Mutating a nanobody against a bacterial cupin

The target is a bacterial mannose-6-phosphate isomerase-like protein of the cupin superfamily.

Target sequence: MKVGIYGPRGHDPQGPHIRDEIYVIISGTGTFVKNDERRPFQPLDLLFVEAGATHRFEDFTEDFATWVLFWGPKGGEMLSTSFKN

Starting nanobody, numbered sequentially along the chain: EVQLVESGGGVVQPGGSLRLSCAASGFNIRFSSTYWYRQAAGIERELIAYINPFSPPKYVDSVKGRFTISRDNSENTMYLQMNSLRAEDTGLYYCARNEIAWVDDPGDPDDVDHWGQGTLVTVSS

Folding the sequences together gives this model.
Amino acid sequence: MKVGIYGPRGHDPQGPHIRDEIYVIISGTGTFVKNDERRPFQPLDLLFVEAGATHRFEDFTEDFATWVLFWGPKGGEMLSTSFKN
Amino acid sequence: EVQLVESGGGVVQPGGSLRLSCAASGFNIRFSSTYWYRQAAGIERELIAYINPFSPPKYVDSVKGRFTISRDNSENTMYLQMNSLRAEDTGLYYCARNEIAWVDDPGDPDDVDHWGQGTLVTVSS
């Protein structure tokens, strides 16, 4: 499991990741986009992103920062669980 | 655009002091892992100090007690205060960063995603 803080300014250049991930918002507000669904975010929001999902932060304030957590197998736990269970 | 600009290098006598600055733009230094490296002639670039949001600053043994890394978050700038300078401290000093501040960050060059251009420090009599 990898844990860190991500605090981009202006633009979030990230693309899809190969593992499941969670964001827990530390500070700032803005818009979170996952699979073309848009939602506002604020501190203490928990945002789950399944492996391979297209996602990004948009229109976020200068003080934006979030915890980011990656875990599990490549392709995500749901794919692994489905084949093993 | 991410940029790191070092300044404050120069020529100094042994036992002297310098303060290096690393001005950051395009990211929030408060939430990043940032590093000072140095490169002397004939050797590989070496990590000398780093700072992140999770723990006290860390230093290699050769600079402990002489160098102090710090940040000014309002100026988005990292500093390296170098005291009791020695001839072996001569080299090109770089600041560097990792976009994600990992909790378990070993300060490995493979984790660095941006480098500054460097500032030269010469310690000579």
């Amino acid at each position: 499991m990898k844990v860190g803080i991500y605090g981009p300014r202006g633009h979030d250049p990230q693309g899809p990741h190969i593992r499941d991930e969670i964001y827990v918002i530390i500070s700032g507000t803005g818009t979170f986009v996952k699979n073309d669904e848009r939602r506002p975010f604020q501190p203490l929001d928990l945002l789950f992103v399944e492996a391979g999902a297209t996602h990004r932060f948009e229109d976020f304030t200068e003080d934006f920062a979030t915890w980011v957590l990656f875990w599990g197998p490549k392709g995500g736990e749901m794919l692994s669980t489905s084949f093993k269970n | 655009e991410v940029q790191l600009v070092e300044s404050g290098g120069g020529v100094v006598q042994p036992g002297g002091s310098l303060r290096l600055s690393c001005a950051a733009s395009g990211f929030n230094i408060r939430f990043s892992s940032t590093y000072w490296y140095r490169q002397a002639a004939g050797i590989e670039r070496e990590l000398i100090a780093y700072i992140n949001p999770f723990s006290p600053p860390k230093y290699v043994d050769s600079v402990k007690g002489r160098f102090t890394i710090s940040r000014d978050n309002s100026e988005n700038t990292m500093y390296l205060q170098m005291n009791s300078l020695r001839a072996e401290d001569t080299g090109l000093y770089y600041c560097a960063r990792n976009e994600i501040a990992w909790v378990d960050d070993p300060g490995d060059p493979d984790d660095v995603d941006h480098w500054g251009q460097g500032t030269l420090v010469t310690v000579s009599s």

All structures and binding effects described here are computed, and none has been measured.

Problem 1. The binder's W102, in CDR3, rests against target K2, V3, G4 and F70. What does W102P do?

Solution. Predicted affinity decreases, and the starting design remains the running best. No reliable pose emerges. Proline probably costs aromatic contact and may distort the backbone beside the target strand.

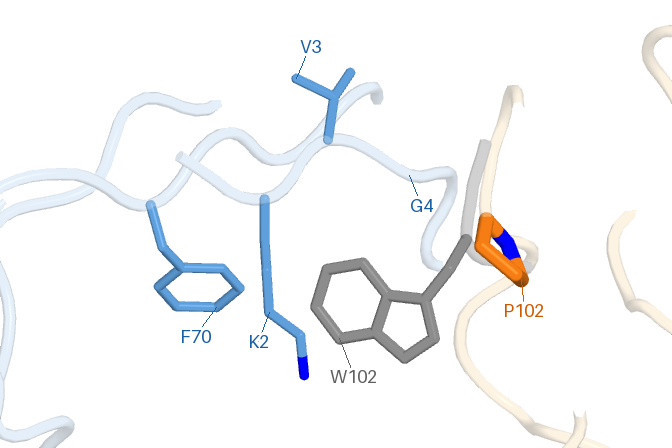
W102P beside target K2, V3, G4 and F70, with the old side chain gray, the new one orange and target residues blue. These views use one predicted model apiece and draw its polar contacts as dashes; the description keeps to bonds found in a majority of the models.

Problem 2. How does W102F fare against that same patch?

Solution. The prediction is about level, so tryptophan stays. Phenylalanine retains target K2, V3 and F70 but loses G4, while binder I100 gains target Y6 and binder P53 leaves target I5. A smaller aromatic ring seems sufficient.

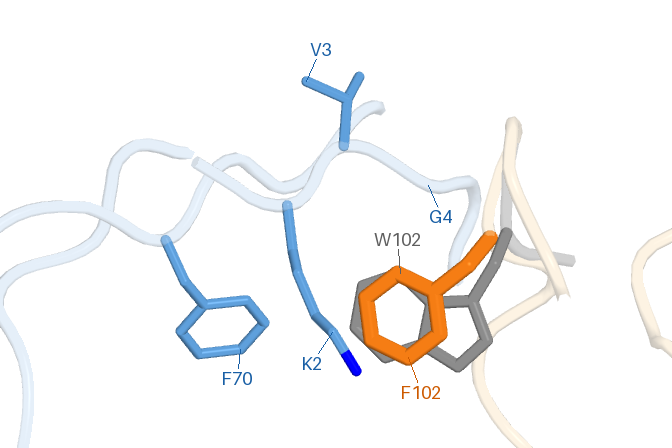
W102F with target K2, V3, G4 and F70.

Problem 3. Binder A101, in CDR3, shares a backbone hydrogen bond with target I5. What follows from A101Y?

Solution. The variant comes out far behind in the prediction and cannot be placed with confidence. Backbone pairing brings the chains close, which may leave no room for tyrosine.

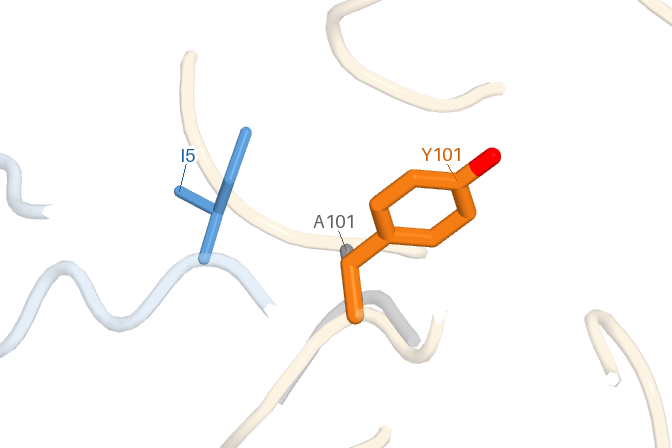
A101Y with target I5.

Problem 4. Binder N28, in CDR1, only grazes target G7, R9 and E62. What is the effect of N28P?

Solution. Predicted affinity decreases, and the pose is uncertain. Such light contacts explain little, but proline's rigid ring and missing amide hydrogen could disturb the loop.

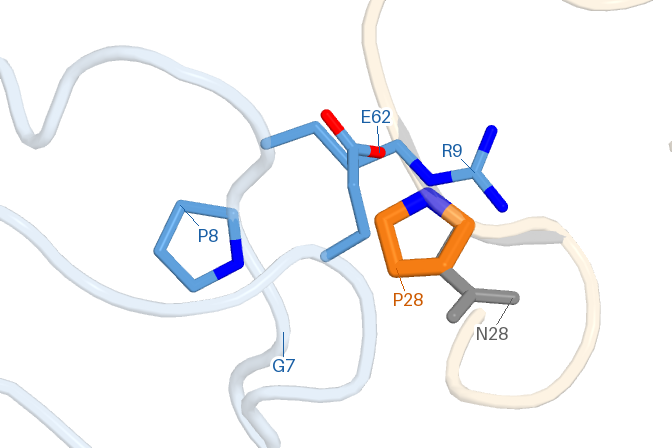
N28P laid onto the earlier pose, with target G7, P8, R9 and E62.

Problem 5. W102D puts a carboxylate where the binder's tryptophan meets target K2, V3, G4 and F70. What happens?

Solution. Predicted affinity decreases sharply, with no dependable pose. Despite the nearby lysine, a short, charged side chain probably cannot cover this largely nonpolar patch as tryptophan and phenylalanine do.

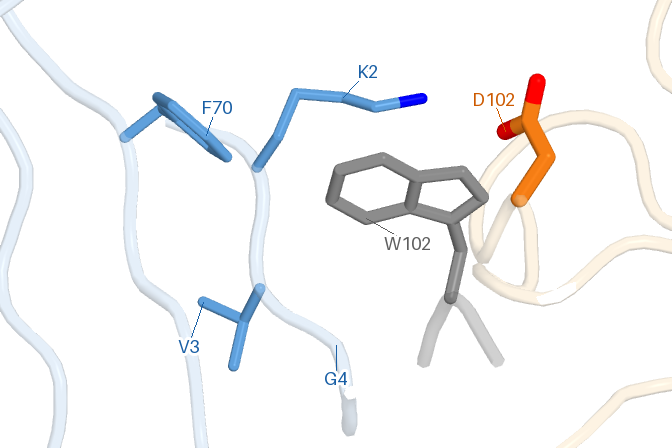
W102D laid onto the earlier pose, with target K2, V3, G4 and F70.

Problem 6. Binder I29, in CDR1, has no lasting contact with the target. Does I29S matter?

Solution. The modelled interface improves, making this the running best. The binder shifts, and its S29 lightly brushes target Y6 through R9. Binder N28 now hydrogen-bonds to the backbone of target R9 and H11, although binder P53 and E99 lose their packing against target I5 and Y6, respectively. A small, polar residue may let CDR1 settle where its neighbor can make these bonds.

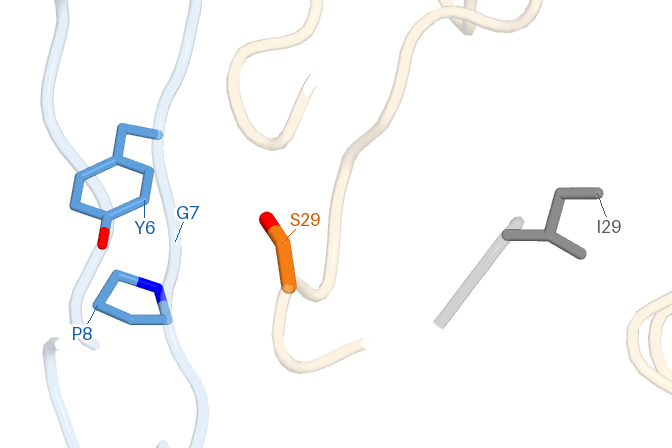
I29S with target Y6, G7 and P8, the old binder laid onto the new pose.

Problem 7. Binder R30, in CDR1, lies against target G7, R9 and D63 and hydrogen-bonds to the backbone of G7 and F64. What does R30H change?

Solution. Predicted affinity holds about steady, and arginine stays. Histidine keeps the bond to target G7 and the packing against G7 and R9, trading D63 and F64 for hydrogen bonds to R9 and the E62 backbone. The exchanges plausibly cancel.

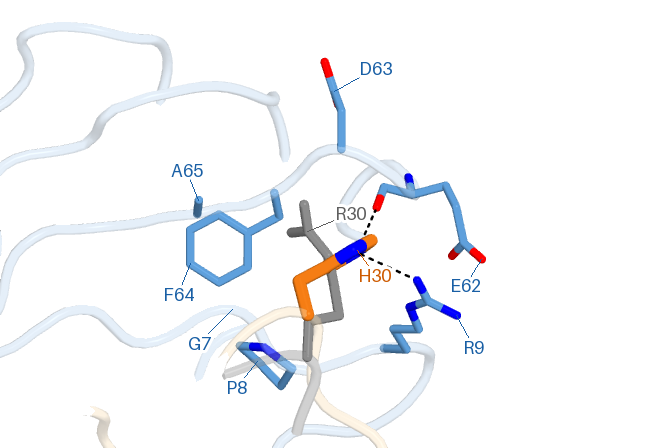
R30H with target G7 to R9 and E62 to A65.

Problem 8. Binder S29 skims target Y6 through R9. How does S29Y compare?

Solution. It comes out behind in the prediction. Tyrosine finds no stable partner, and binder N28 loses its bonds to target R9 and H11, though binder E99 regains target Y6. Like isoleucine, tyrosine may be too bulky for the loop to settle.

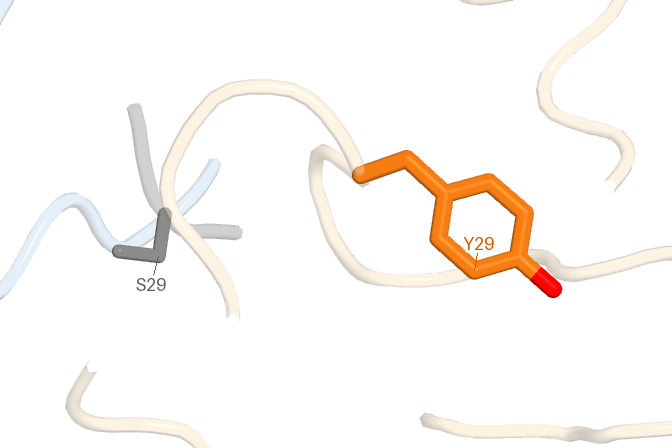
S29Y, the old binder laid onto the new pose, with no target residue close enough to draw.

Problem 9. Binder F31 in CDR1 contacts target I5, G7 and A65, binder S55 in CDR2 has no regular partner, and binder E99 in CDR3 grazes target Y6. What do F31Y, S55R and E99K do together?

Solution. The modelled interface deteriorates, so none is kept. Binder Y31 loses target G7, R55 remains unengaged, and K99 leans on target Y6. The binder's N28 bonds disappear. The added hydroxyl or positive charge might displace CDR1, but this trial cannot separate them.

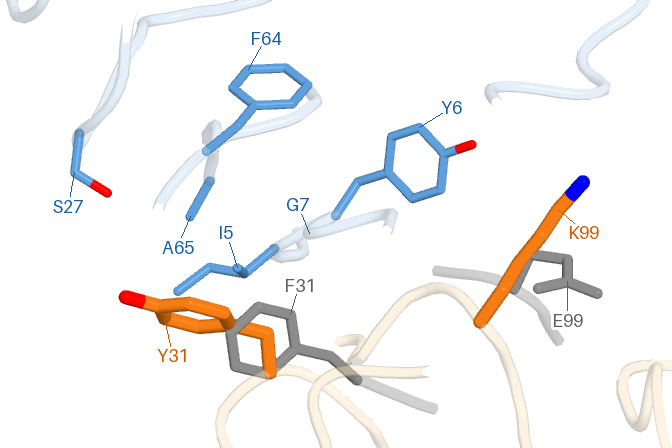
F31Y and E99K with target residues including I5, Y6, G7 and A65.

Problem 10. Binder S29 brushes target Y6 through R9, binder S55 is unengaged, and D111 in CDR3 forms a salt bridge with target K2. What about S29I, S55R and D111G?

Solution. Predicted affinity decreases. The pose moves, and none of the new residues holds a target contact. Binder E99 gains target Y6, but the salt bridge and the binder's N28 bonds vanish. Losing the latter fits isoleucine's earlier behavior, though the other mutations may contribute.

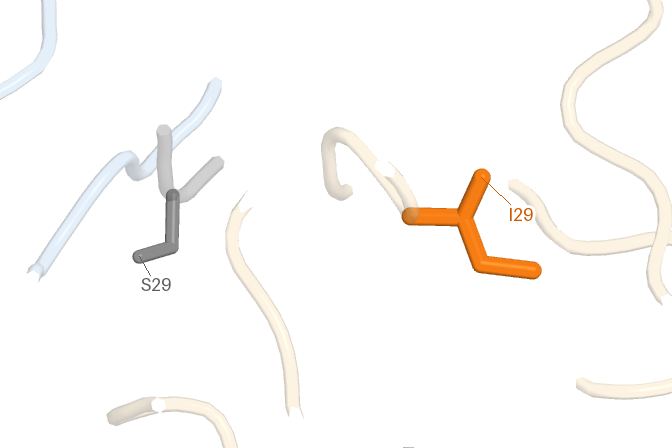
S29I, the old binder laid onto the new pose, with no target residue in drawing range.

Problem 11. D111E lengthens the binder side chain that pairs with target K2. What results?

Solution. The prediction hardly moves, and aspartate stays. Glutamate bridges to both target K2 and R19, but the cost of ordering a longer side chain may offset the added attraction.

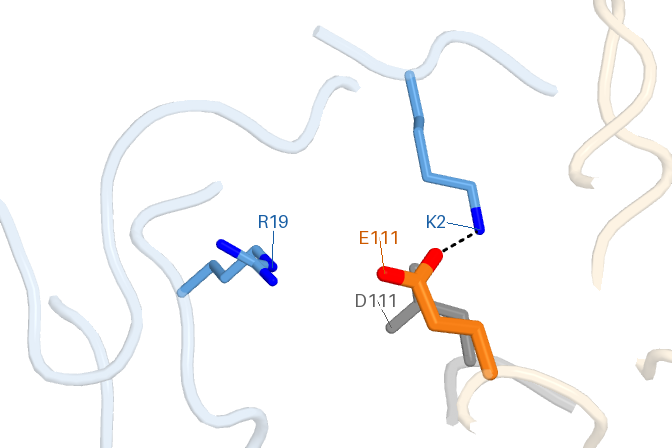
D111E with target K2 and R19.

Problem 12. Binder S29 and E99 touch the target lightly around Y6, while binder W102 covers target K2, V3, G4 and F70. How do S29Y, E99D and W102F fare?

Solution. The combination comes out behind in the prediction. In a shifted pose, D99 meets target Y6, F102 keeps only target K2 and F70, and the binder's N28 bonds break. Y29, again without a partner, is the likeliest cause, since S29Y alone breaks those bonds too.

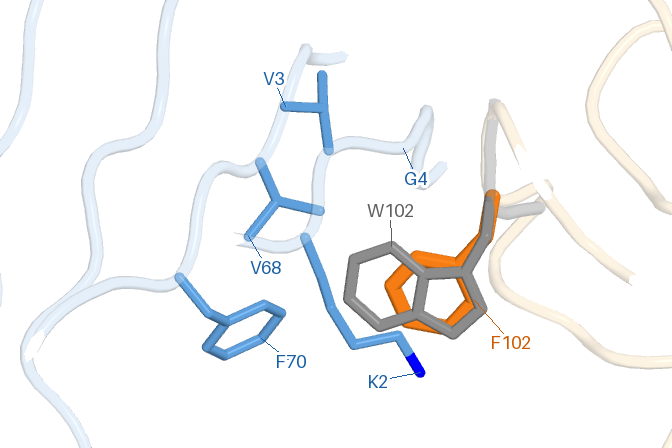
W102F with target K2, V3, G4, V68 and F70.

Problem 13. Binder P106, in CDR3, just reaches target K2. What does P106S do?

Solution. Predicted affinity is essentially unchanged, so proline stays. Serine makes no persistent contact, suggesting that neither proline's rigidity nor its light touch matters much here.

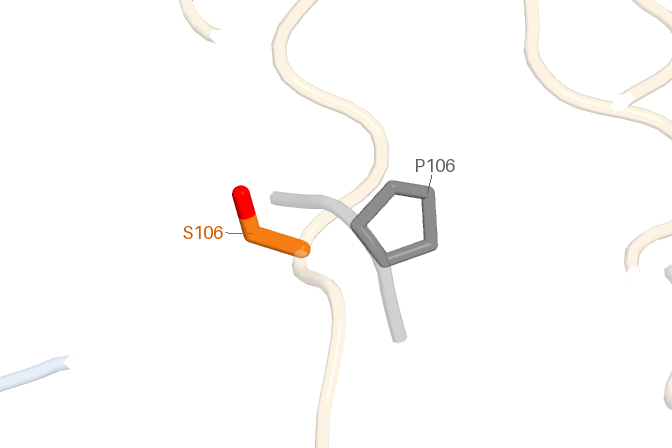
P106S, the old binder laid onto the new pose, with no target residue near enough to show.

Problem 14. What if P106I replaces that same light contact with a branched, nonpolar side chain?

Solution. The prediction is again about even, and the mutation is not kept. Isoleucine also fails to engage, so the position probably lies at the interface's edge.

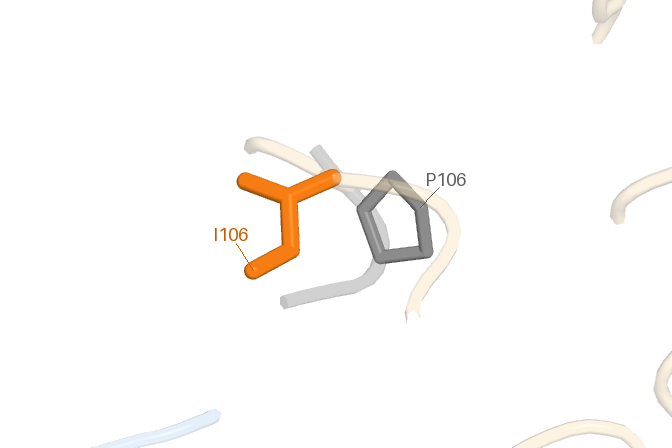
P106I, with no target residue close enough to draw.

Problem 15. Binder E99 grazes target Y6, while binder P106 brushes target K2 and binder D111 pairs with its charge. What comes of E99V, P106W and D111E?

Solution. The modelled interface deteriorates. V99 presses against target Y6, W106 finds no partner and E111 keeps the salt bridge, but the binder moves and loses its N28 bonds. D111E is neutral alone, so suspicion falls on the other mutations or their combination.

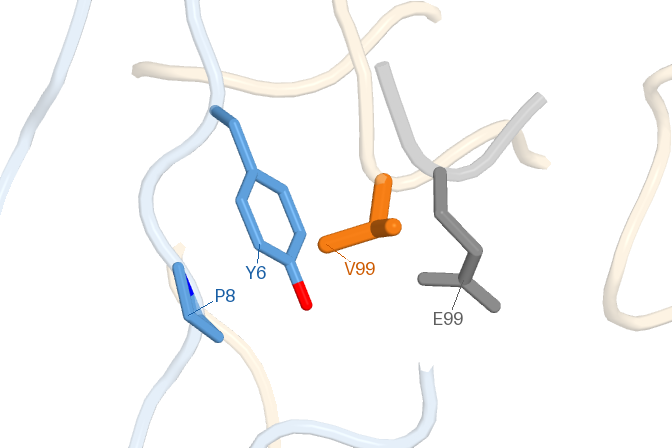
E99V with target Y6 and P8.

Problem 16. E99D shortens the binder's acidic side chain that grazes target Y6. What does it do alone?

Solution. Predicted affinity increases, and E99D joins I29S in the running best. Aspartate still only grazes target Y6, so its contacts do not explain the gain. Trial 12 shows how a useful mutation can be hidden by its companions.

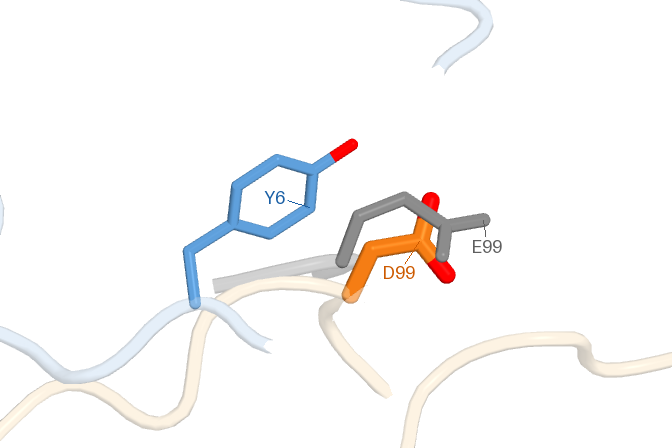
E99D with target Y6.

Problem 17. Binder N28 rests on target R9 and hydrogen-bonds to the backbone of R9 and H11. How does N28Q compare?

Solution. The designs are roughly tied in the prediction, and asparagine stays. Glutamine keeps only the backbone pairing with target R9, and binder S29 loses a backbone bond to that residue. New packing of binder F27 against target P8 and P13 may compensate.

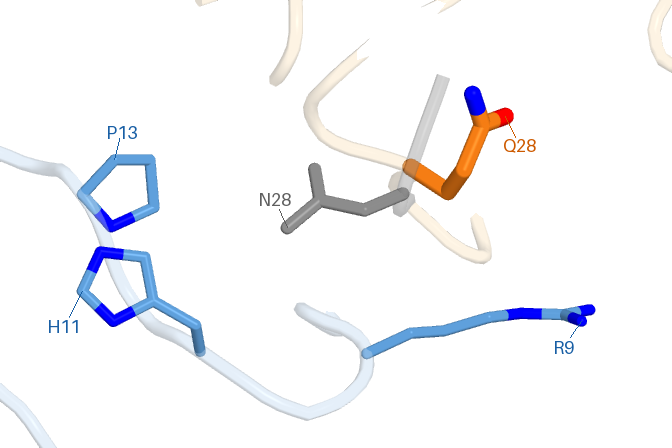
N28Q with target R9, H11 and P13.

Problem 18. In CDR3, W102 covers target K2, V3, G4 and F70, binder V103 touches and pairs backbones with target V3, and binder D104 has no regular partner. What do W102F, V103I and D104N yield?

Solution. The variant comes out ahead in the prediction and becomes the running best. F102 keeps target K2, V3 and F70. Binder I103 retains the pairing and reaches target W67, while binder N104 hydrogen-bonds to the backbone of target M1 and V3. Elsewhere, binder I100 gains target F70 and binder P106 gains target K2, while binder F31 and F54 lose target A65 and W67, respectively. Extended strand pairing and isoleucine's longer reach are plausible reasons, but neither is tested alone.

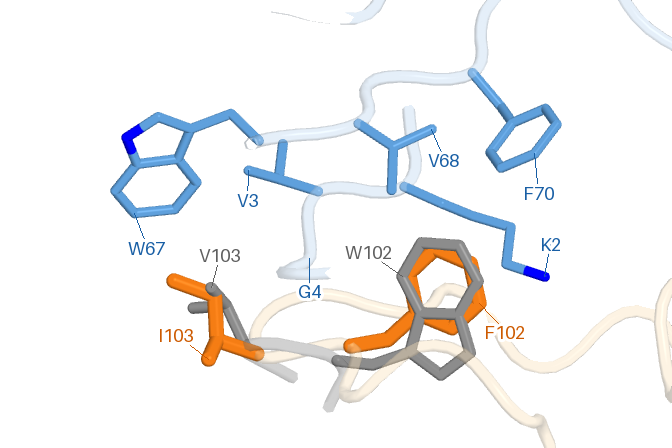
W102F and V103I with target K2, V3, G4, W67, V68 and F70.

Problem 19. Binder F102 covers target K2, V3 and F70. Further along CDR3, D110 forms a salt bridge with target K74, and D111 touches target K2 and bridges to target R19. What follows from F102S, D110L and D111L?

Solution. Predicted affinity decreases, and none is kept. S102 only skims the target strand. L110 meets target I18 and L111 contacts target K2, but their salt bridges are gone. Binder I103 slips from target W67 to V3, and binder N104 bonds differently to target V3. Lost aromatic packing and lost charge pairing could both contribute.

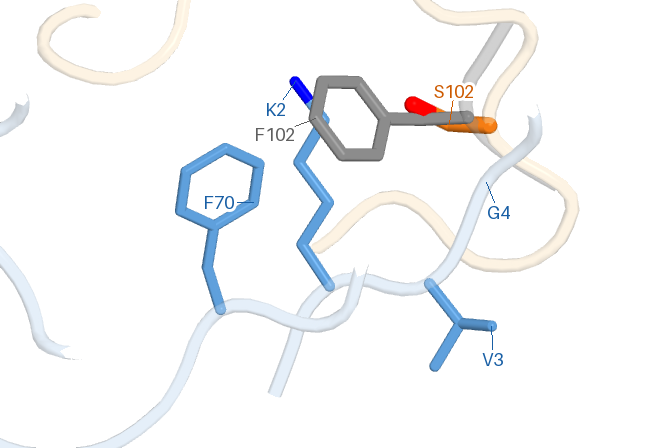
F102S with target K2, V3, G4 and F70.

The overall best is the design from trial 18, carrying I29S, E99D, W102F, V103I and D104N. It comes out far ahead of the start in the prediction, with moderate confidence in its modelled interface.

Final sequence: EVQLVESGGGVVQPGGSLRLSCAASGFNSRFSSTYWYRQAAGIERELIAYINPFSPPKYVDSVKGRFTISRDNSENTMYLQMNSLRAEDTGLYYCARNDIAFINDPGDPDDVDHWGQGTLVTVSS

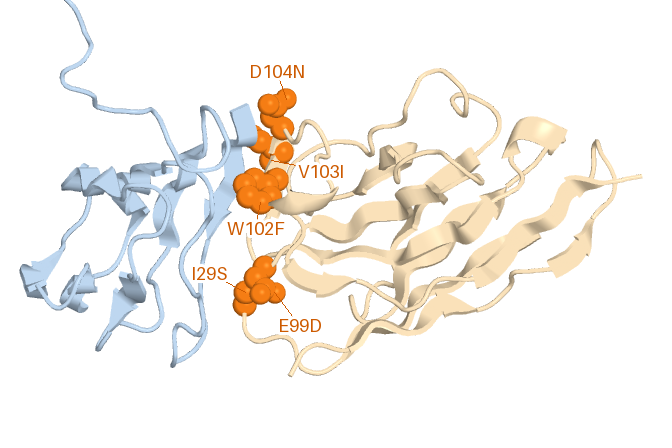
The final complex, with the target pale blue, the binder pale orange and side chains that differ from the start as orange spheres.

The predictions favor a binder whose CDR3 pairs its backbone with target V3 and I5 through A101, I103 and N104. They suggest a small side chain at binder position 101 and an aromatic one at 102, with nonpolar I100, I103, F31 and F54 covering the target surface around I5, Y6, W67 and F70. In CDR1, they favor serine at 29, which appears to let N28 bond to target R9 and H11, alongside binder R30 pairing with target G7. Aspartate is preferred at binder position 99, and the acidic binder residues D108, D110 and D111 complement target R19 and K74.

The predictions argue against proline at binder positions 28 and 102, aspartate at 102, and bulk at 29 or 101. Removing the acids at 110 and 111 also looks unfavorable, though that evidence comes only from combined mutations.